Side-chain changes in a minibinder against a bacterial aldolase

The target was 2,4-dihydroxyhept-2-ene-1,7-dioic acid aldolase from Rhodobacterales, or possibly one domain of it: MTMTQTGTFRTPNASRYLQQLCKHFEHKIAVDYDDRKGKAALPSGEATLAASDEALTVTVSAEDDPGLERARFIVDDHLKRFAFREDCQGMDWRAD

The starting design was an 89-residue minibinder: NEAEEEEEENGNLKLLIKIPLKGGYSLNIYSMPSERPGWRKLAIVLFDKDGEPVGYDSAEQPADQPVTGEMIAEFYKKVMADKKRHDAF

Predicted structure:
Amino acid sequence: MTMTQTGTFRTPNASRYLQQLCKHFEHKIAVDYDDRKGKAALPSGEATLAASDEALTVTVSAEDDPGLERARFIVDDHLKRFAFREDCQGMDWRAD
Amino acid sequence: NEAEEEEEENGNLKLLIKIPLKGGYSLNIYSMPSERPGWRKLAIVLFDKDGEPVGYDSAEQPADQPVTGEMIAEFYKKVMADKKRHDAF
């Protein structure tokens, strides 16, 4: 049974981070993206990305809780590097 | 002068140390204000030859504490461990 979880990072630079994430991942996995939307076939399942003028939104998917945790870590780990200038500590992942 | 302006233009993000490495890589240590009065945050970033951040670590310290050689060595080890995770995925 597929589970999903959505995270948000409020930033005026969402499109840049979306493109940085997708450009990094496309060398290792299937990715399709433009400056406002993306899909990446993470090991746990498909992740989708969306950039607005105010936020980056990422939805990850997995078949179990450990898979979801790994997906969140992958996204957070990479975003912290790309967004170091904003002191990013990862995304705000919704509880529900 | 231009380097000073660039540091100021990044908000309160200031480059403290830049260490050129083999292959066009660099290890940069930045400071920024902390919410804790009298403290600063450090961002330790490994850049590849294309200017992409490929390793990262962070710390907090009293604002007047110098960044010592021992601290840099420990930061390097942590940043390289972070890069290893990045390369594995």
């Amino acid at each position: 049974m597929t589970m999903t979880q959505t995270g948000t990072f409020r930033t005026p630079n969402a499109s840049r981070y979306l493109q940085q994430l997708c450009k990094h991942f496309e060398h290792k996995i299937a990715v399709d993206y433009d400056d406002r939307k993306g899909k990446a076939a993470l090991p746990s399942g498909e992740a989708t990305l969306a950039a607005s003028d105010e936020a980056l939104t990422v939805t990850v998917s997995a078949e179990d809780d450990p898979g979801l945790e790994r997906a969140r870590f992958i996204v957070d780990d990479h975003l912290k590097r790309f967004a170091f200038r904003e002191d990013c500590q990862g995304m705000d992942w919704r509880a529900d | 002068n231009e380097a000073e302006e660039e540091e100021e233009e990044n908000g309160n993000l200031k480059l403290l140390i830049k260490i050129p490495l083999k292959g066009g890589y660099s290890l940069n240590i930045y400071s920024m204000p902390s919410e804790r009065p009298g403290w600063r945050k450090l961002a330790i970033v490994l850049f590849d030859k294309d200017g992409e951040p490929v390793g990262y670590d962070s710390a907090e310290q009293p604002a007047d504490q110098p960044v010592t050689g021992e601290m840099i060595a420990e930061f390097y080890k942590k940043v390289m461990a972070d890069k290893k995770r990045h390369d594995a995925f």

The site was mostly helical. At one end, target Phe84 lay against the binder's sheet, among Tyr30, Val45, Phe47 and Tyr56, with the target's charged Arg85 and Asp87 alongside. In the middle, the binder's second helix met target Asp77, His78 and Arg81. At the other end, the binder's terminal Phe89 rested on a hydrophobic patch formed by target Phe25, Leu42, Pro43 and Ile74.

All structures and outcomes here were computed, and none was measured in an experiment. Each candidate was made from, and compared with, the best design so far, called the template.

1. With arginine in place of Met32, on the binder's second strand, the candidate was predicted to bind better. Methionine had simply leaned on target Asp87. Arginine kept that contact and hydrogen-bonded to the backbone of target Phe84 and Arg85, probably because its long side chain brought donors within reach of the carbonyls. This became the template.

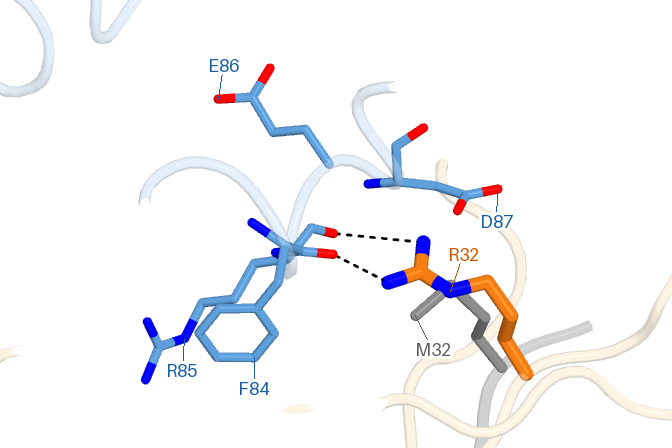
Arginine (orange) in place of binder Met32 (gray), with target Phe84, Arg85, Glu86 and Asp87 in blue. These views use one predicted model apiece and draw its polar contacts as dashes; only those that persist from model to model count as bonds in the text.

2. Asparagine in place of binder Arg32 made the modelled interaction much weaker. Both the backbone hydrogen bonds and the contact with target Asp87 disappeared, and several contacts shifted elsewhere. Asparagine can donate hydrogen bonds too, but was presumably too short to span the gap. Arg32 stayed.

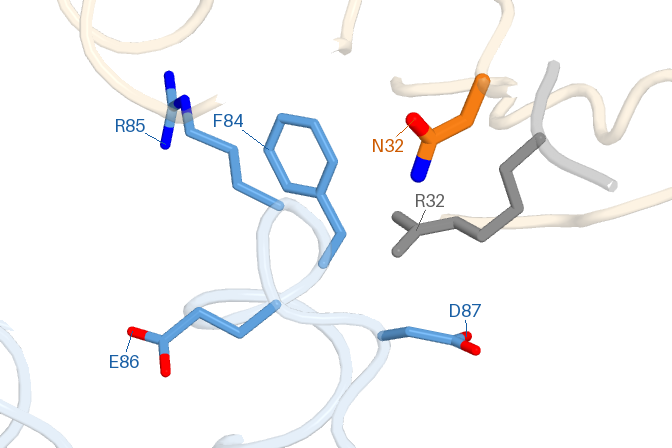
Asparagine in place of binder Arg32, beside target Phe84 through Asp87.

3. Methionine in place of binder Arg32, with lysine in place of Tyr56, had a negative predicted effect. Methionine touched target Asp87 but gave up the backbone bonds. On the fourth strand, Lys56 lay against target Arg81 and Phe84, as tyrosine had, and also reached Lys80. Losing arginine could account for the result, leaving lysine's part uncertain. Neither change was kept.

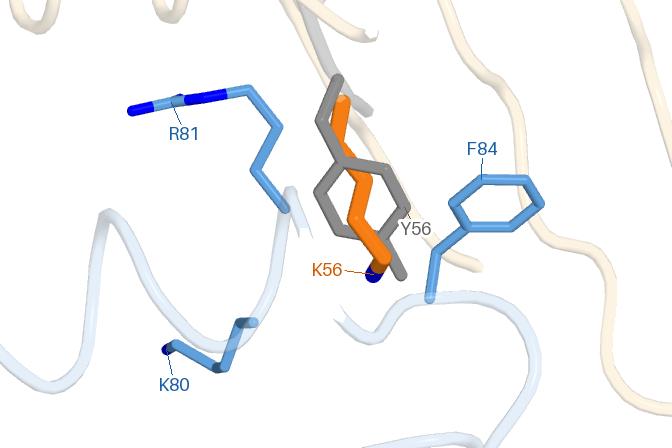
Lysine in place of binder Tyr56, with target Lys80, Arg81 and Phe84.

4. Arginine in place of Glu74, in the binder's second helix, left predicted binding about the same. Neither side chain made a lasting contact with the target, which probably explains why even a charge reversal mattered so little. The template was unchanged.

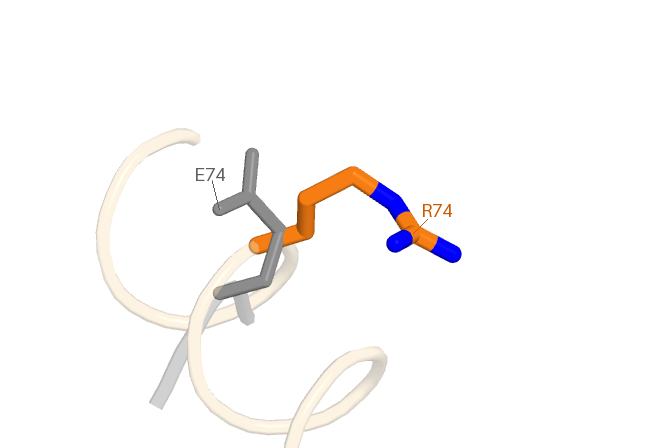
Arginine in place of binder Glu74, with no target residue near enough to draw.

5. A candidate with asparagine in place of binder Arg32 and glutamate in place of Val54 was predicted to bind far worse. Asn32 only brushed target Arg85, while either residue at binder position 54 merely grazed target Arg81. Asparagine had already been costly alone, so glutamate need not have contributed. Both were dropped.

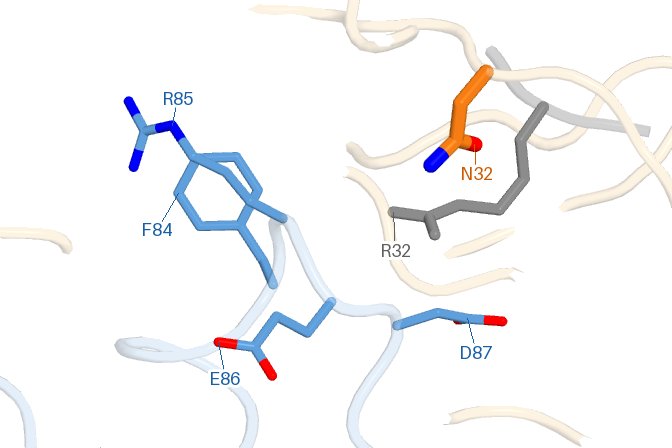
Asparagine in place of binder Arg32, facing target Phe84, Arg85, Glu86 and Asp87.

6. For methionine in place of binder Arg32 and tryptophan in place of Phe47, the predicted effect was neutral. The backbone bonds were lost again, tryptophan took over the contact with target Phe84, and binder Glu52 gained a salt bridge to target Lys23. Since methionine alone was inferior to arginine, the larger ring may have compensated, but the template stood.

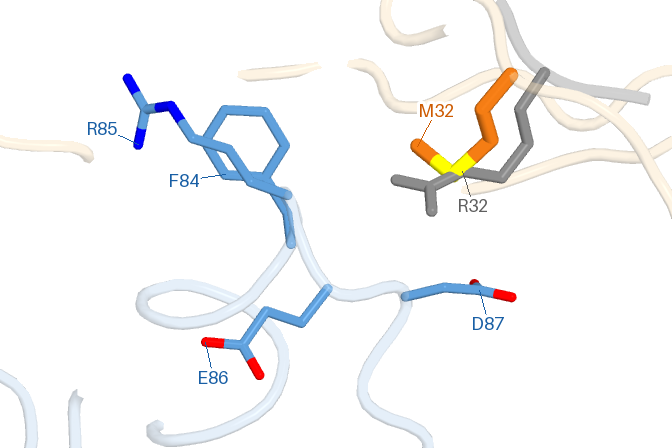
Methionine in place of binder Arg32, near target Phe84 through Asp87.

7. Phenylalanine in place of binder Val45, with tryptophan in place of Phe89, greatly weakened the modelled interaction. Valine had sat against target Phe84, and Phe89 against the target's hydrophobic patch and His78. The candidate could not be placed reliably, so its contacts were unknown. Either larger residue might have crowded the interface, and neither was retained.

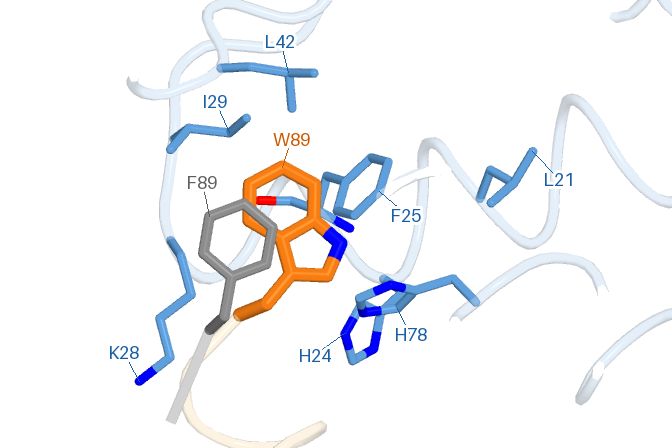
Tryptophan in place of binder Phe89, overlaid on the earlier pose among target residues including Phe25, Leu42 and His78.

8. With aspartate in place of binder Glu7 and tyrosine in place of His86, the modelled interaction got stronger. Position 7 had no stable target contact either way. His86 had hydrogen-bonded to target Asp77 and Arg81; tyrosine instead bonded to target His24 through both side chain and backbone, and nestled against His24, Arg81 and Phe82. Binder Asp82 gained a salt bridge to target Arg81, although backbone bonds to target Arg81 and Lys28 were lost elsewhere. The contacts pointed toward tyrosine without isolating its effect. Both changes entered the template.

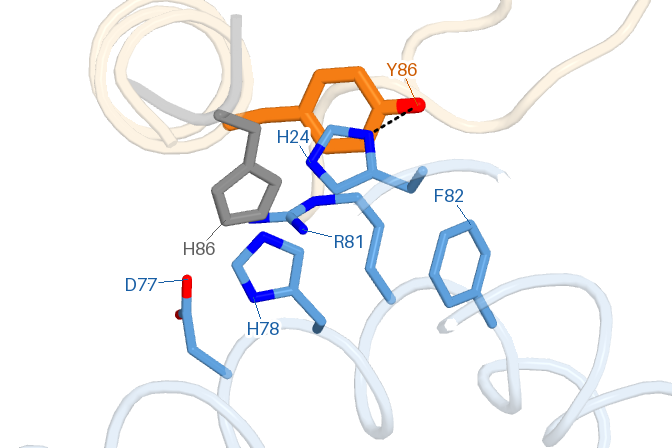
Tyrosine in place of binder His86, with target His24, Asp77, His78, Arg81 and Phe82.

9. Aspartate in place of Glu6, in the binder's first helix, made no appreciable difference to predicted binding. The charge was conserved, and neither residue consistently reached the target in this comparison. Glu6 remained.

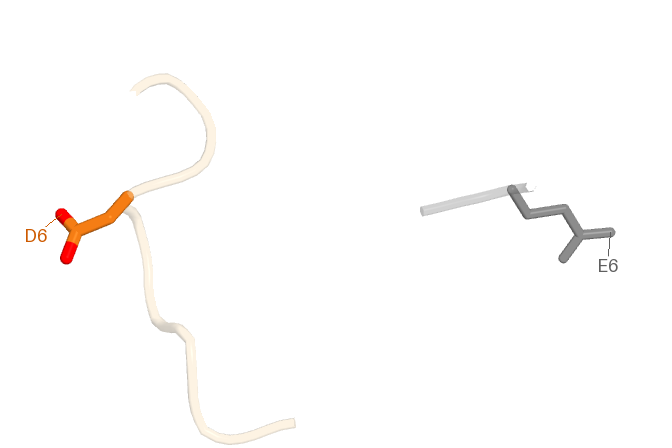
Aspartate in place of binder Glu6, with the old binder overlaid on the new pose and no target residue in range.

10. Given tyrosine in place of binder Phe89, the candidate was predicted to bind about equally well. The ring kept target Ile74 but exchanged Phe25, Leu42 and Pro43 for His78. New backbone bonds from binder Asp82 and Asp87, to target Arg81 and Lys28 respectively, may have offset the lost hydrophobic contact. The template kept phenylalanine.

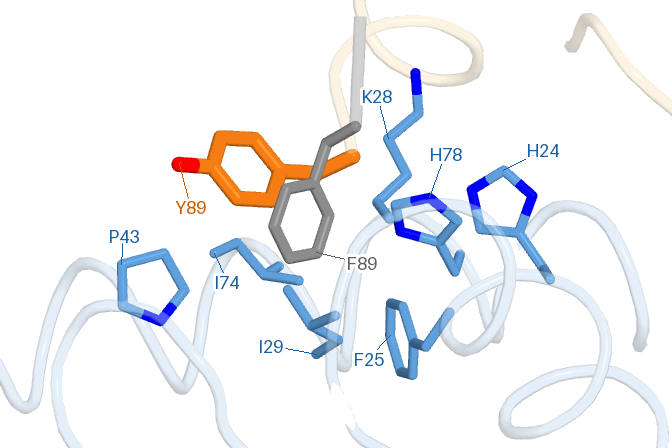
Tyrosine in place of binder Phe89, among target residues including Phe25, Pro43, Ile74 and His78.

11. The predicted effect of phenylalanine in place of binder Tyr86 was negative. The ring still met target His24, Arg81 and Phe82, even adding His78, and the backbone bond to His24 survived. The side-chain hydrogen bond to that histidine went with the hydroxyl, suggesting that tyrosine offered more than aromatic bulk. Tyr86 was retained.

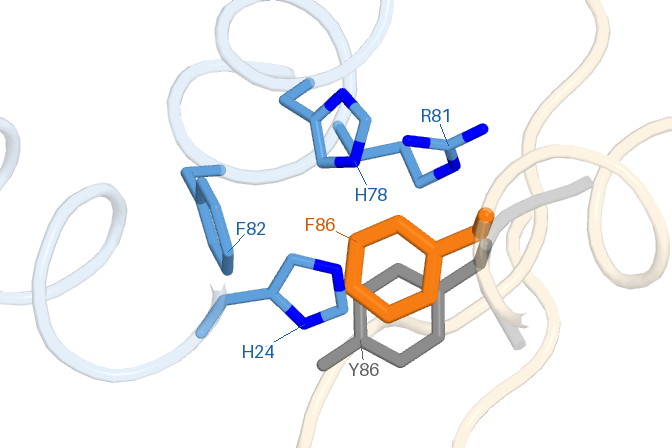
Phenylalanine in place of binder Tyr86, beside target His24, His78, Arg81 and Phe82.

12. Threonine in place of binder Asp57 and isoleucine in place of Ser58 together had a positive predicted effect. Neither fourth-strand position held a target contact before or after. Elsewhere, binder Tyr56 picked up target Lys80, and binder Arg85 lost its salt bridge to target Asp77. These contacts did not readily explain the gain; beta-branched residues favor strands, so the pair may have steadied the sheet. This candidate became the template.

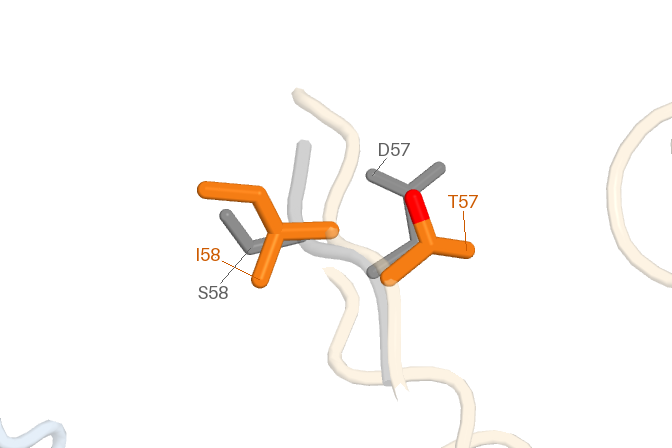
Threonine and isoleucine in place of binder Asp57 and Ser58, with no target residue close enough to show.

13. With lysine in place of Pro53, in a binder loop, the modelled interaction became far weaker. Proline had fitted against target Arg81 and Phe82. Lysine kept both and reached Phe84, but brought its positive charge near target Arg85. Repulsion, the loss of proline's rigidity, or both could have been responsible. Proline stayed.

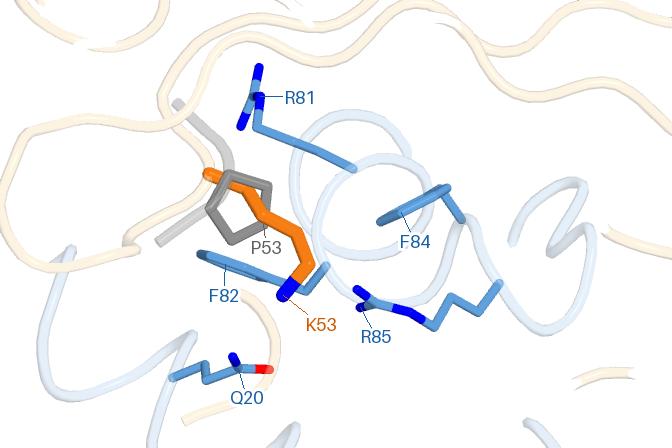
Lysine in place of binder Pro53, with target Gln20, Arg81, Phe82, Phe84 and Arg85.

14. The candidate carrying threonine in place of binder Val54 and lysine in place of Asp82 was predicted to bind much worse. Position 54 still only skimmed target Arg81. Asp82 had formed a salt bridge with that arginine despite lying near target Asp77, whereas lysine engaged neither. The lost bridge was a plausible cause, though the changes were not separated. Both were discarded.

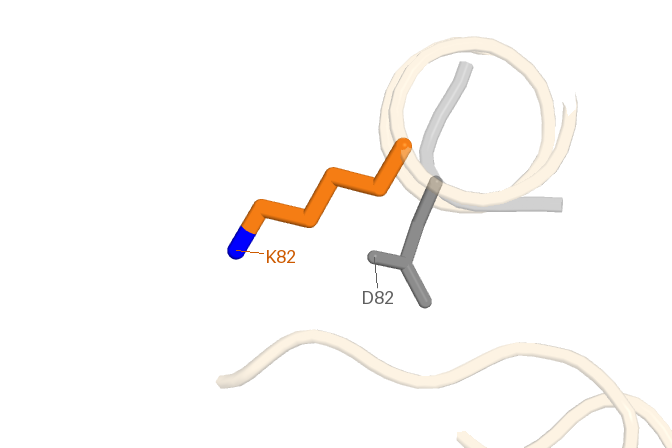
Lysine in place of binder Asp82, with the old binder superposed on the new pose and no target residue near enough to draw.

15. Methionine in place of binder Leu13, with aspartate in place of Tyr86, had a strongly negative predicted effect. Met13 kept target Arg85 and added Asp87. Asp86 made polar bonds to target His24, Lys28, His78 and Arg81, but retained only His78 among the ring's packing partners. Binder Arg32 also traded its backbone bonds for a salt bridge to target Asp87, and binder Phe89 left target Leu42. The new polar contacts apparently could not repay these losses, whichever change caused them, and the template stood.

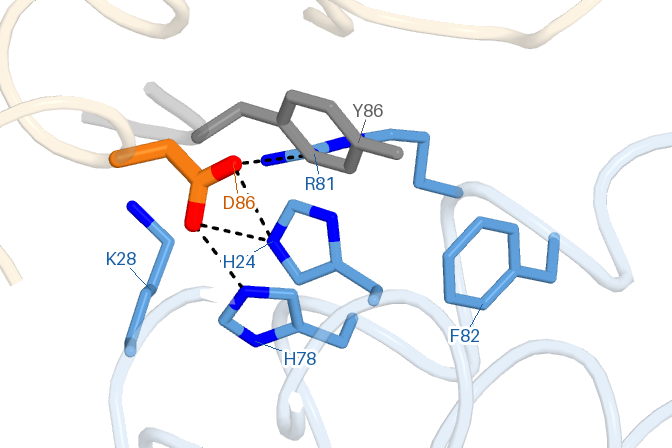
Aspartate in place of binder Tyr86, with target His24, Lys28, His78, Arg81 and Phe82.

16. Predicted binding fell sharply with tryptophan in place of binder Val54 and aspartate in place of Phe89. Even tryptophan hardly reached target Arg81. Phe89 had covered target Ile29, Leu42, Pro43 and Ile74 and made a backbone bond to His24; aspartate instead lay against target His78, near the like charge of Asp77. Uncovering the hydrophobic patch probably hurt, although this was not tested alone. Neither change was adopted.

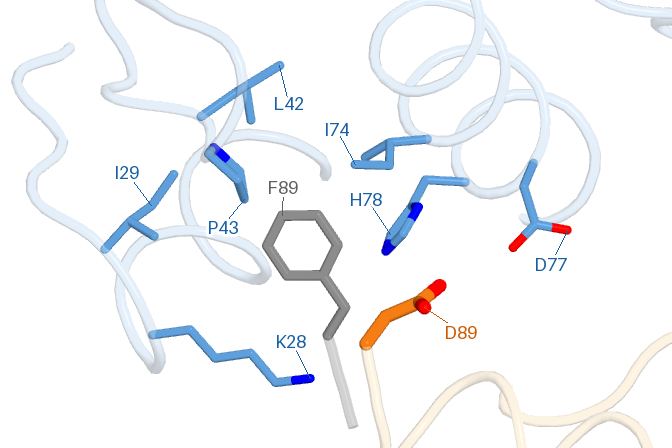
Aspartate in place of binder Phe89, among target residues including Leu42, Ile74, Asp77 and His78.

17. Phenylalanine in place of both binder Asn10 and Val45 gave a candidate predicted to bind far worse. Asn10 had been at the fringe of target Arg85 and Glu86, and Val45 against target Phe84. No trustworthy arrangement of the complex emerged, as with the earlier Phe45 candidate. That suggested too little room at position 45, though both candidates carried a second change. The template was kept.

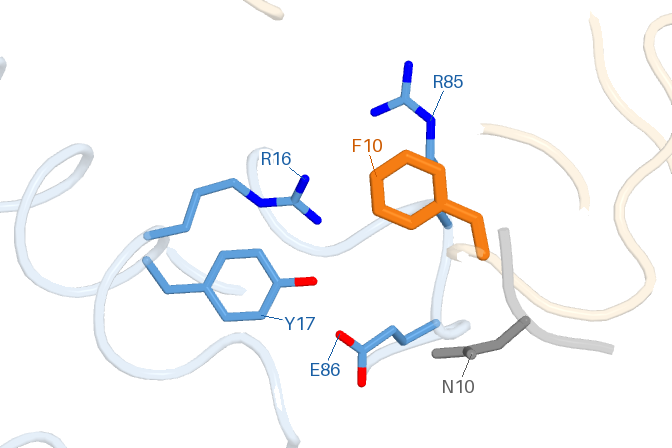
Phenylalanine in place of binder Asn10, overlaid on the earlier pose beside target Arg16, Tyr17, Arg85 and Glu86.

The best design was candidate 12, which carried Asp7, Arg32, Thr57, Ile58 and Tyr86. It had a confidently modelled interface and was predicted to bind far better than the start: NEAEEEDEENGNLKLLIKIPLKGGYSLNIYSRPSERPGWRKLAIVLFDKDGEPVGYTIAEQPADQPVTGEMIAEFYKKVMADKKRYDAF

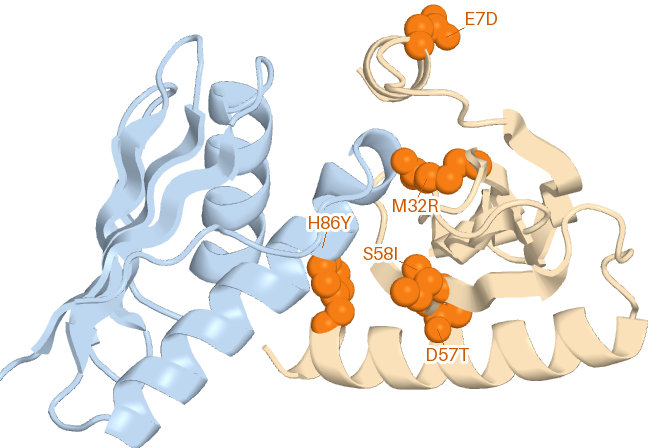
The final complex, with the target pale blue, the binder pale orange and side chains that differ from the start as orange spheres.

For this target, the predictions favored a hydrophobic cradle for its Phe84, supplied by binder Tyr30, Val45, Phe47 and Tyr56, and a long hydrogen-bond donor, arginine, at binder position 32 to reach the adjoining target backbone. At binder position 86 they favored an aromatic ring with a hydroxyl for target His24, and at 89 phenylalanine or tyrosine against target Ile74. Proline suited binder position 53. On the less certain evidence of paired changes, so did an acid at 82 facing target Arg81 and beta-branched residues at 57 and 58.

The predictions argued against a short polar residue at binder position 32 and lysine at 53. More tentatively, they also disfavored a bulky ring at 45, a positive charge at 82, and aspartate in place of the ring at either 86 or 89.